User: The target is the death-on-curing protein: MSSWRWIRADLVYAVHEIQLARHGGLDGIRDKNAVESALARPEQLDAYGNPKPDTADLAAAYAYGFARNHGFSDGNKRTAWVIARVFLADNGLSLQFSEIDAIHTMESVANGSLEEKQLADWFRQRIV
The starting nanobody, numbered sequentially along its chain, is: QVQLQESGGGLVQPGGSLRLSCAASGFTFSTYLMSWVRQAPGEGREWVSYISPRGLVKYYADSVKGRFTIARDNVKNTLYLLMDSLKSDDTAVYYCARVNFDRIGGDYWSILDVWGQGTQVTVSS

The two are predicted to dock like this:
């Protein structure tokens, strides 16, 4: 019944360009299919997932997908974080977090020590 | 101090054209995503367009797609909106706004951390 406001590809590329402009790093799209796959997964999870995902599950799917799929040459972790926050904000939800905790969490996602379900729980505990 | 100053608004007939300008100062313009937002009398705000720092990515609202063009000049620190085939529905105050994703709060509009004063565009026969 309800539909979420989904992240568009042009926004992802714009966010990534901002991260590189401010923080440096290698420019370029390494794998467009990986970027599109990361965009598609939250919509697929909402459409076919059982149990049905909540907003924390969807935010985690975005963040995990972009941090892990390596669609960009650099800045994947920072882009992943911003995209997940934009998703929540565009759907009327706010996130309460410490910067240090967020950094450590996204590092754990990127290095493989934190799984998508654990990331969803992390978001769920901080959505207000 | 951070400032955005719009210009170029005015009265135009349907089908006409206008070019809006936004002069930026007090920050590193070339590293920010910049946007145009409009608000018609008695209406909510509408995100018209945005442009990435290097201009590689541009977004347009469906209501203006194909008619409006966003551009930037990072040497002159100026944002532009080229408006063609204007309609009465385009009548609004147009604002230049700086996007800052570090300011994401519970309201998506909160990412617009610096606004200009606005310039009036009126399309009437």
């Amino acid at each position: 019944m309800s539909s979420w406001r989904w992240i568009r590809a042009d926004l992802v590329y714009a966010v990534h360009e901002i991260q590189l402009a401010r923080h440096g790093g290698l420019d370029g799209i390494r794998d467009k299919n990986a970027v599109e796959s990361a965009l598609a997964r939250p919509e697929q999870l909402d459409a076919y997932g059982n149990p049905k995902p909540d907003t924390a599950d969807l935010a985690a799917a975005y963040a995990y997908g972009f941090a892990r799929n390596h669609g960009f040459s650099d800045g994947n972790k920072r882009t992943a974080w911003v995209i997940a926050r934009v998703f929540l904000a565009d759907n009327g939800l706010s996130l309460q977090f410490s910067e240090i905790d967020a950094i450590h969490t996204m590092e754990s996602v990127a290095n493989g020590s934190l799984e998508e379900k654990q990331l969803a729980d992390w978001f769920r505990q901080r959505i207000v | 101090q951070v400032q955005l100053q719009e210009s170029g608004g005015g009265l135009v007939q349907p089908g006409g054209s206008l070019r809006l300008s936004c002069a930026a100062s007090g920050f590193t313009f070339s590293t920010y995503l910049m946007s145009w937002v409009r608000q018609a009398p008695g209406e909510g705000r509408e995100w018209v367009s945005y442009i990435s720092p290097r201009g590689l990515v541009k977004y347009y609202a469906d209501s203006v797609k194909g008619r409006f063009t966003i551009a930037r000049d990072n040497v002159k620190n100026t944002l532009y909106l080229l408006m063609d085939s204007l309609k009465s529905d385009d009548t609004a105050v147009y604002y230049c706004a700086r996007v800052n994703f570090d300011r994401i709060g519970g309201d998506y509009w909160s990412i617009l951390d610096v606004w200009g004063q606005g310039t009036q565009v009126t399309v009437s026969s």
Where does it sit?

Reply: Every structure and outcome here comes from comparing computed models, with nothing measured. The binder's CDR2 gathers around target E17, while CDR1 touches target I18, A21 and R22. In CDR3, F101 lies on a hydrophobic, helical patch of target L11, V15, I18, V82 and V86. Each candidate is compared with the reference, the best design so far.

User: Is S52H tolerated without loss of affinity?

Reply: No, predicted affinity falls sharply. In CDR2, S52 rests against target A14 and hydrogen-bonds to target E17. With histidine, the binder has no reliable placement, perhaps because the ring needs too much room.

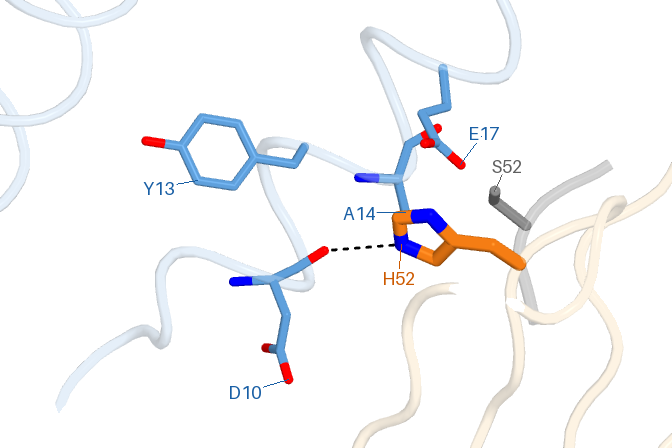
S52H, with the old side chain gray, the new one orange, and target D10, Y13, A14 and E17 blue. Throughout, dashed lines are the polar contacts of just the one model drawn; some don't hold up in repeat predictions, and the text doesn't count them.

User: My colleague thinks Y50T/G55R binds more poorly than the reference. Is that true?

Reply: Yes, it is predicted to bind far more poorly. In CDR2, Y50 only grazes target R8, D10, L11 and A14, and G55 grazes target E17. The candidate cannot be placed confidently, which such light contacts do not explain.

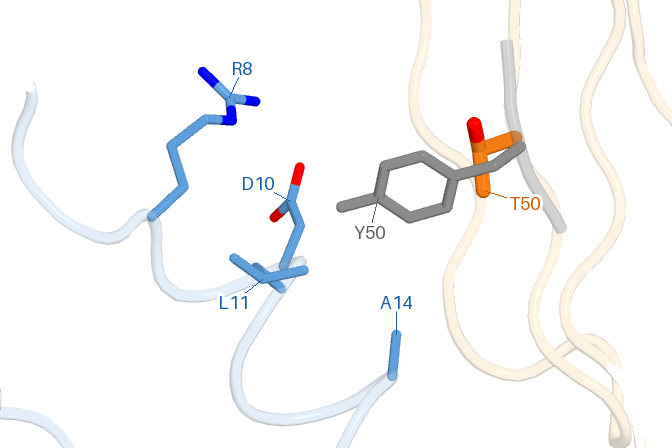
Y50T beside target R8, D10, L11 and A14.

User: Consider L56S/I104V/G105D. Does it raise, lower or preserve binding?

Reply: It raises predicted binding and becomes the reference. Binder S56 trades leucine's packing for a hydrogen bond to target E17, and V104 keeps isoleucine's contacts with target R85 and V86. Where glycine made little contact, D105 hydrogen-bonds to target S94 and the backbone of target L95. Binder G106 and D107 also gain backbone bonds to target L93 and A89. Better anchoring of CDR3 may help, though no edit can be credited alone.

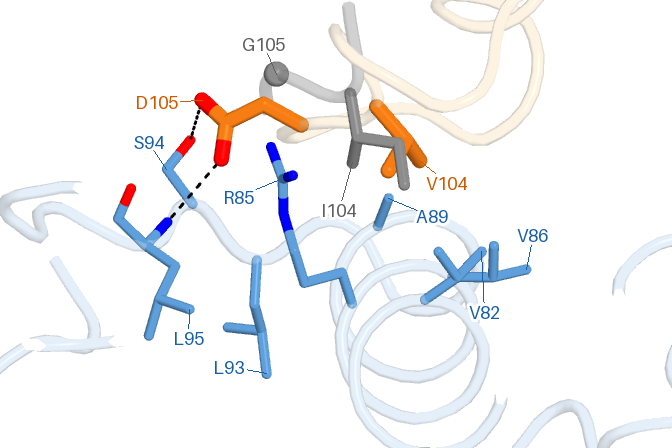
I104V/G105D near target R85, V86, S94 and L95.

User: Is D105N tolerated?

Reply: Yes, with modelled affinity about unchanged, so the reference keeps D105. Asparagine loses the hydrogen bond to target S94 but still lies against it and bonds to the backbone of target L95. The negative charge appears dispensable.

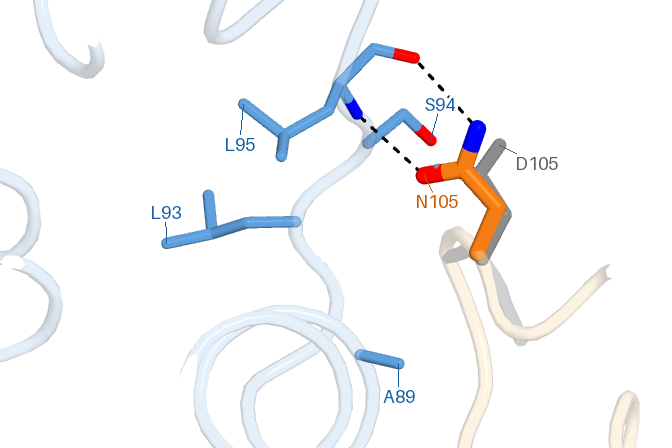
D105N beside target A89, L93, S94 and L95.

User: Does Y50N/S52R/V104L weaken binding, as my colleague suspects?

Reply: Yes, the predicted loss is large, and no dependable pose emerges. In the reference, binder Y50 hydrogen-bonds to target D10 and the backbone of target L11, S52 bonds to target E17, and V104 meets target R85 and V86. Lost bonds or crowding could each be responsible.

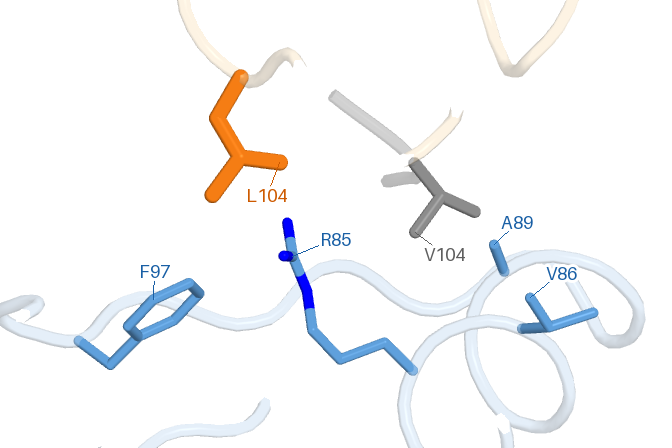
V104L, laid onto the reference pose, near target R85, V86, A89 and F97.

User: Does Y50T/S52Y/D107M raise, lower or preserve binding?

Reply: It greatly lowers predicted binding, again leaving the pose uncertain. Threonine probably cannot reach target D10 as Y50 does, and tyrosine may not fit where S52 meets target A14 and E17. The effect of replacing D107, whose backbone bonds to target A89, cannot be separated out.

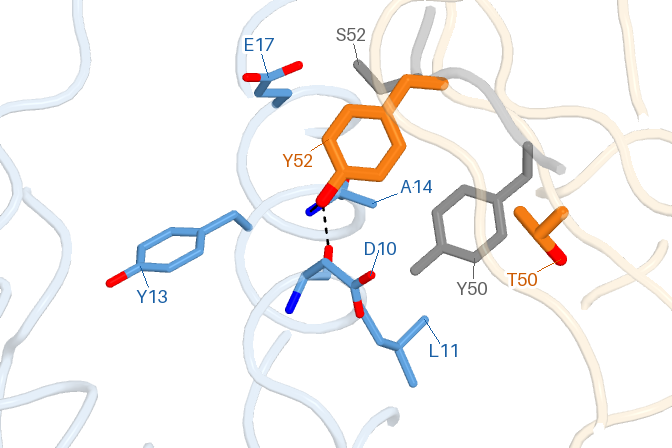
Y50T/S52Y beside target D10, L11, A14 and E17.

User: Can the binder take Y108R without losing affinity?

Reply: Yes, and predicted affinity even improves, making this the reference. Tyrosine at this CDR3 position lies against target V86 and D90. Arginine lies against target R5 and D90 and keeps the backbone bond to target A89. Its charge may suit the acidic D90, although no salt bridge appears. The gain comes despite the like charge of target R5 and the loss of binder D105's bond to target S94.

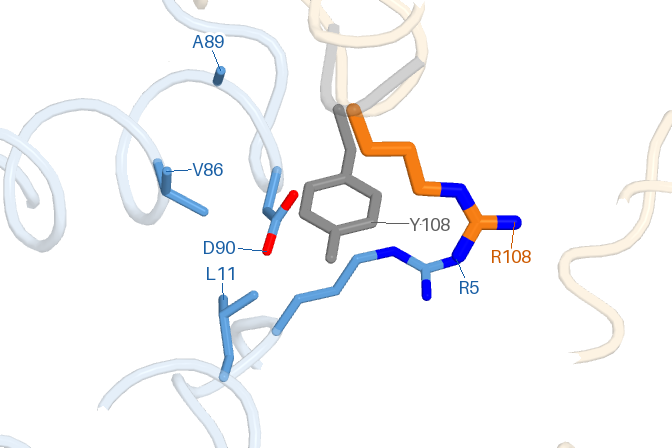
Y108R among target R5, V86, A89 and D90.

User: My colleague expects S52R/V104S/G106D to bind more poorly. Do you agree?

Reply: Yes, far more poorly in the prediction, with no trustworthy pose. Arginine may crowd the spot where S52 meets target E17, serine offers less than valine to pack against target V86, and aspartate could disturb glycine's backbone bond to target L93.

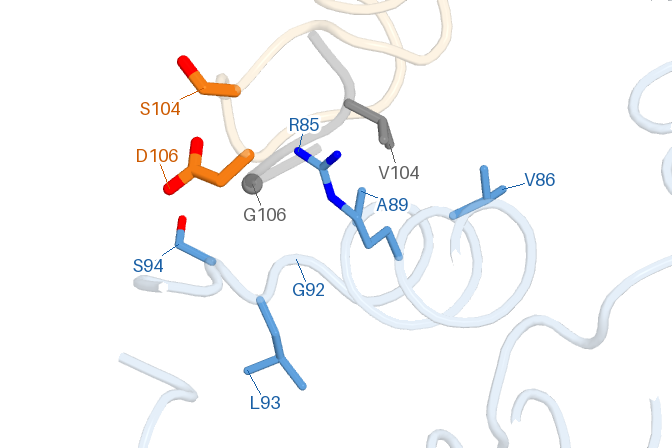
V104S/G106D, laid onto the reference pose, near target R85, V86 and L93.

User: Consider V104Q/G106L/D107W. Which way does binding go?

Reply: Predicted binding drops. Binder Q104 leaves target V86 for target F97, while L106 and W107 lean on target R85 and G92 and lose the backbone bonds to target L93 and A89. Binder Y50 also loses its bond to target D10. The new contacts apparently do not make up for the old.

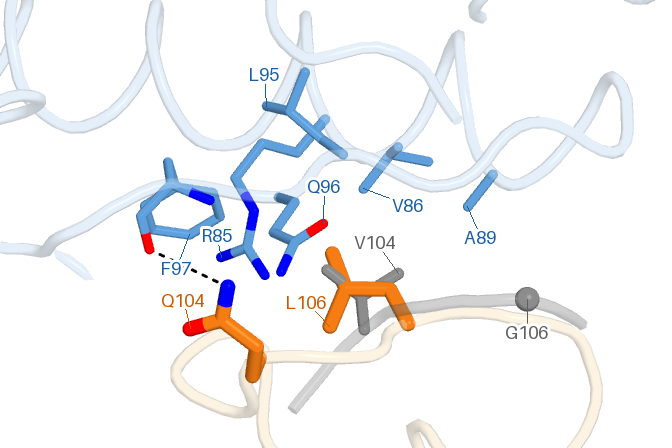
V104Q/G106L, with the reference laid onto the new pose, near target R85, V86 and F97.

User: Is R54Y/D102Y/D107L tolerated?

Reply: No, much of the predicted affinity is lost. Binder Y54 touches target E17 and A21 but cannot reproduce arginine's salt bridges to target E17 and D27. Binder Y102 gains a hydrogen bond to target Q19 where aspartate made little contact, but L107 loses the backbone bond to target A89. The polar losses plausibly dominate.

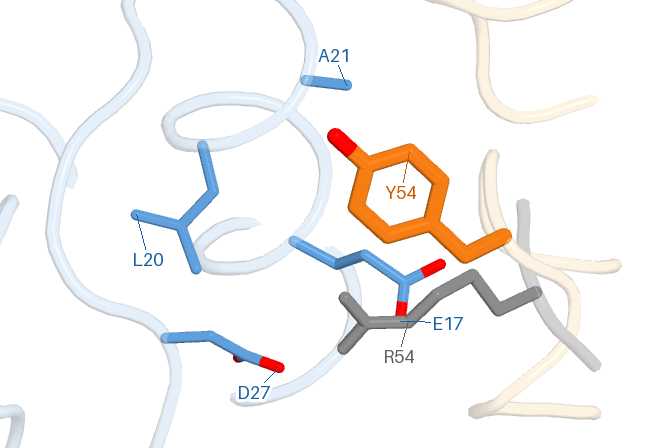
R54Y beside target E17, L20, A21 and D27.

User: Is S52G/R54Q a poorer binder, as my colleague believes?

Reply: Yes, it is predicted to be poorer. Both new residues only brush target E17, so serine's hydrogen bond and arginine's salt bridges are gone. Unlike candidates with a large residue at binder position 52, this one keeps a pose, consistent with limited space there.

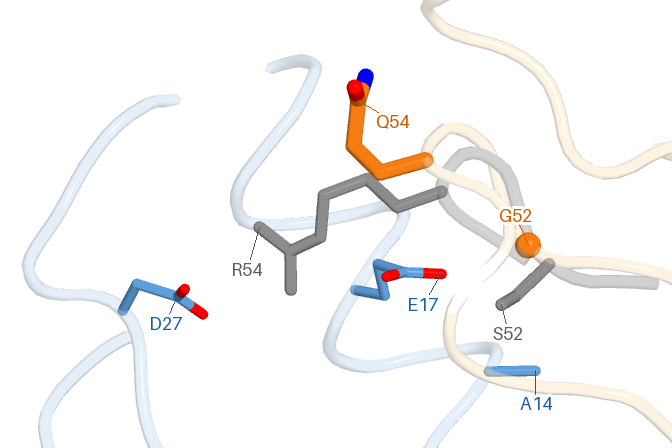
S52G/R54Q beside target A14, E17 and D27.

User: Take L33V/Y59L. Is binding raised, lowered or preserved?

Reply: Modelled binding is much lower. In CDR1, V33 still touches target I18. In CDR2, L59 keeps target D10 but loses target R8, and Y50's bond to target D10 disappears. A flat ring may suit the target's arginine better, but these changes only partly explain so large a drop.

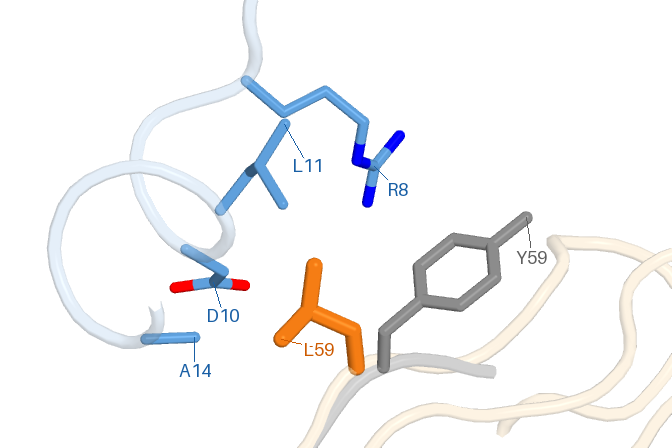
Y59L beside target R8, D10, L11 and A14.

User: Does affinity survive F101Y/G106Y/D107L?

Reply: No, predicted affinity falls steeply. Binder Y101 covers the same patch as phenylalanine, though its hydroxyl may be costly to bury. Binder Y106 and L107 lose the backbone bonds to target L93 and A89, and D105 lets go of target S94 and L95, suggesting a loosened CDR3.

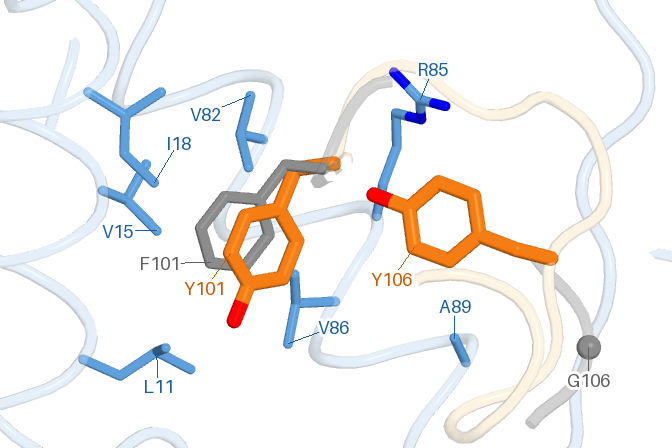
F101Y/G106Y near target L11, V15, I18, V82, V86 and A89.

User: My colleague thinks D107R alone weakens binding. What is your opinion?

Reply: The prediction agrees, by a wide margin. The backbone bond to target A89 goes, as does the packing of binder V104 on target V86 and binder D105 on target S94. Since aspartate bonds to the target through its backbone, its side chain may matter through loop shape or charge.

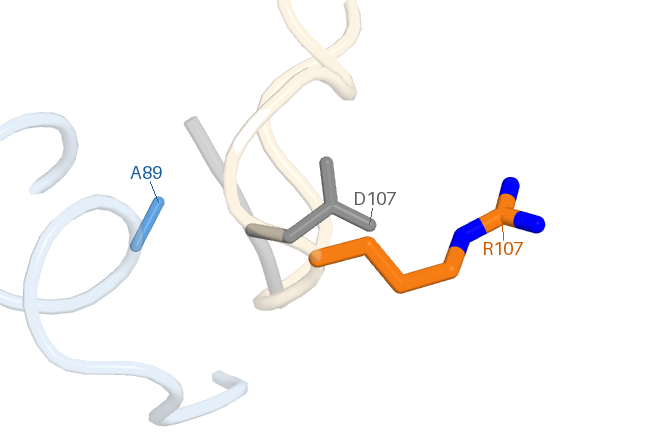
D107R beside target A89.

User: Consider V99A/I111V. Does it raise, lower or preserve binding?

Reply: It raises predicted binding and becomes the reference. Neither CDR3 position has a lasting contact with the target, before or after. Binder D105 regains its hydrogen bond to target S94, while T31 leaves target A21. Smaller side chains may let the loop settle, but the contacts do not establish a cause.

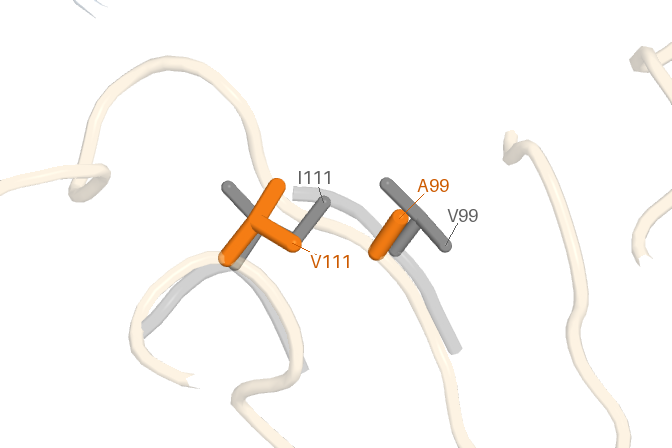
V99A/I111V, with no target residue close enough to draw.

User: Which design is best overall?

Reply: The one carrying L56S/V99A/I104V/G105D/Y108R/I111V, predicted to bind far better than the start: QVQLQESGGGLVQPGGSLRLSCAASGFTFSTYLMSWVRQAPGEGREWVSYISPRGSVKYYADSVKGRFTIARDNVKNTLYLLMDSLKSDDTAVYYCARANFDRVDGDRWSVLDVWGQGTQVTVSS

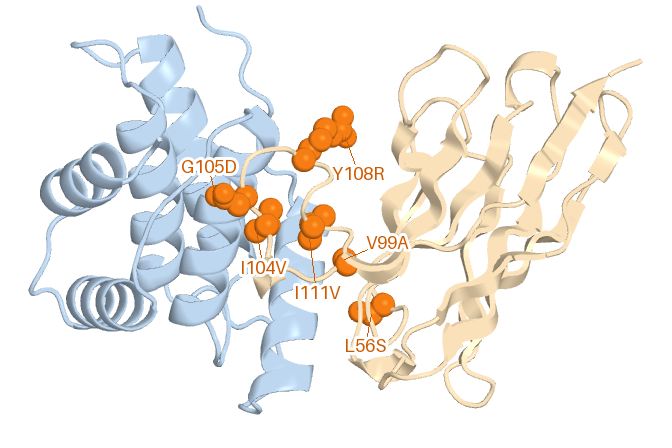
The final complex, with the target pale blue, the binder pale orange and the changed side chains as orange spheres.

User: What does this target want from a binder?

Reply: The predictions favor a polar CDR2 around target E17, with a small S52, a hydrogen-bonding S56 and a positive R54 that also reaches target D27. Binder Y50 and Y59 meet target D10 and R8, while nonpolar L33, F101 and V104 cover the hydrophobic patch. Further along CDR3, they favor aspartate or asparagine at 105, G106 and D107 for backbone bonds to target L93 and A89, arginine at 108, and the smaller pair A99 and V111.

They disfavor histidine at binder position 52 and arginine at 107. With less certainty, because the edits come in groups, they also argue against other large residues at 52, losing the charge at 54 or the rings at 50 and 59, and adding bulk at 106 and 107.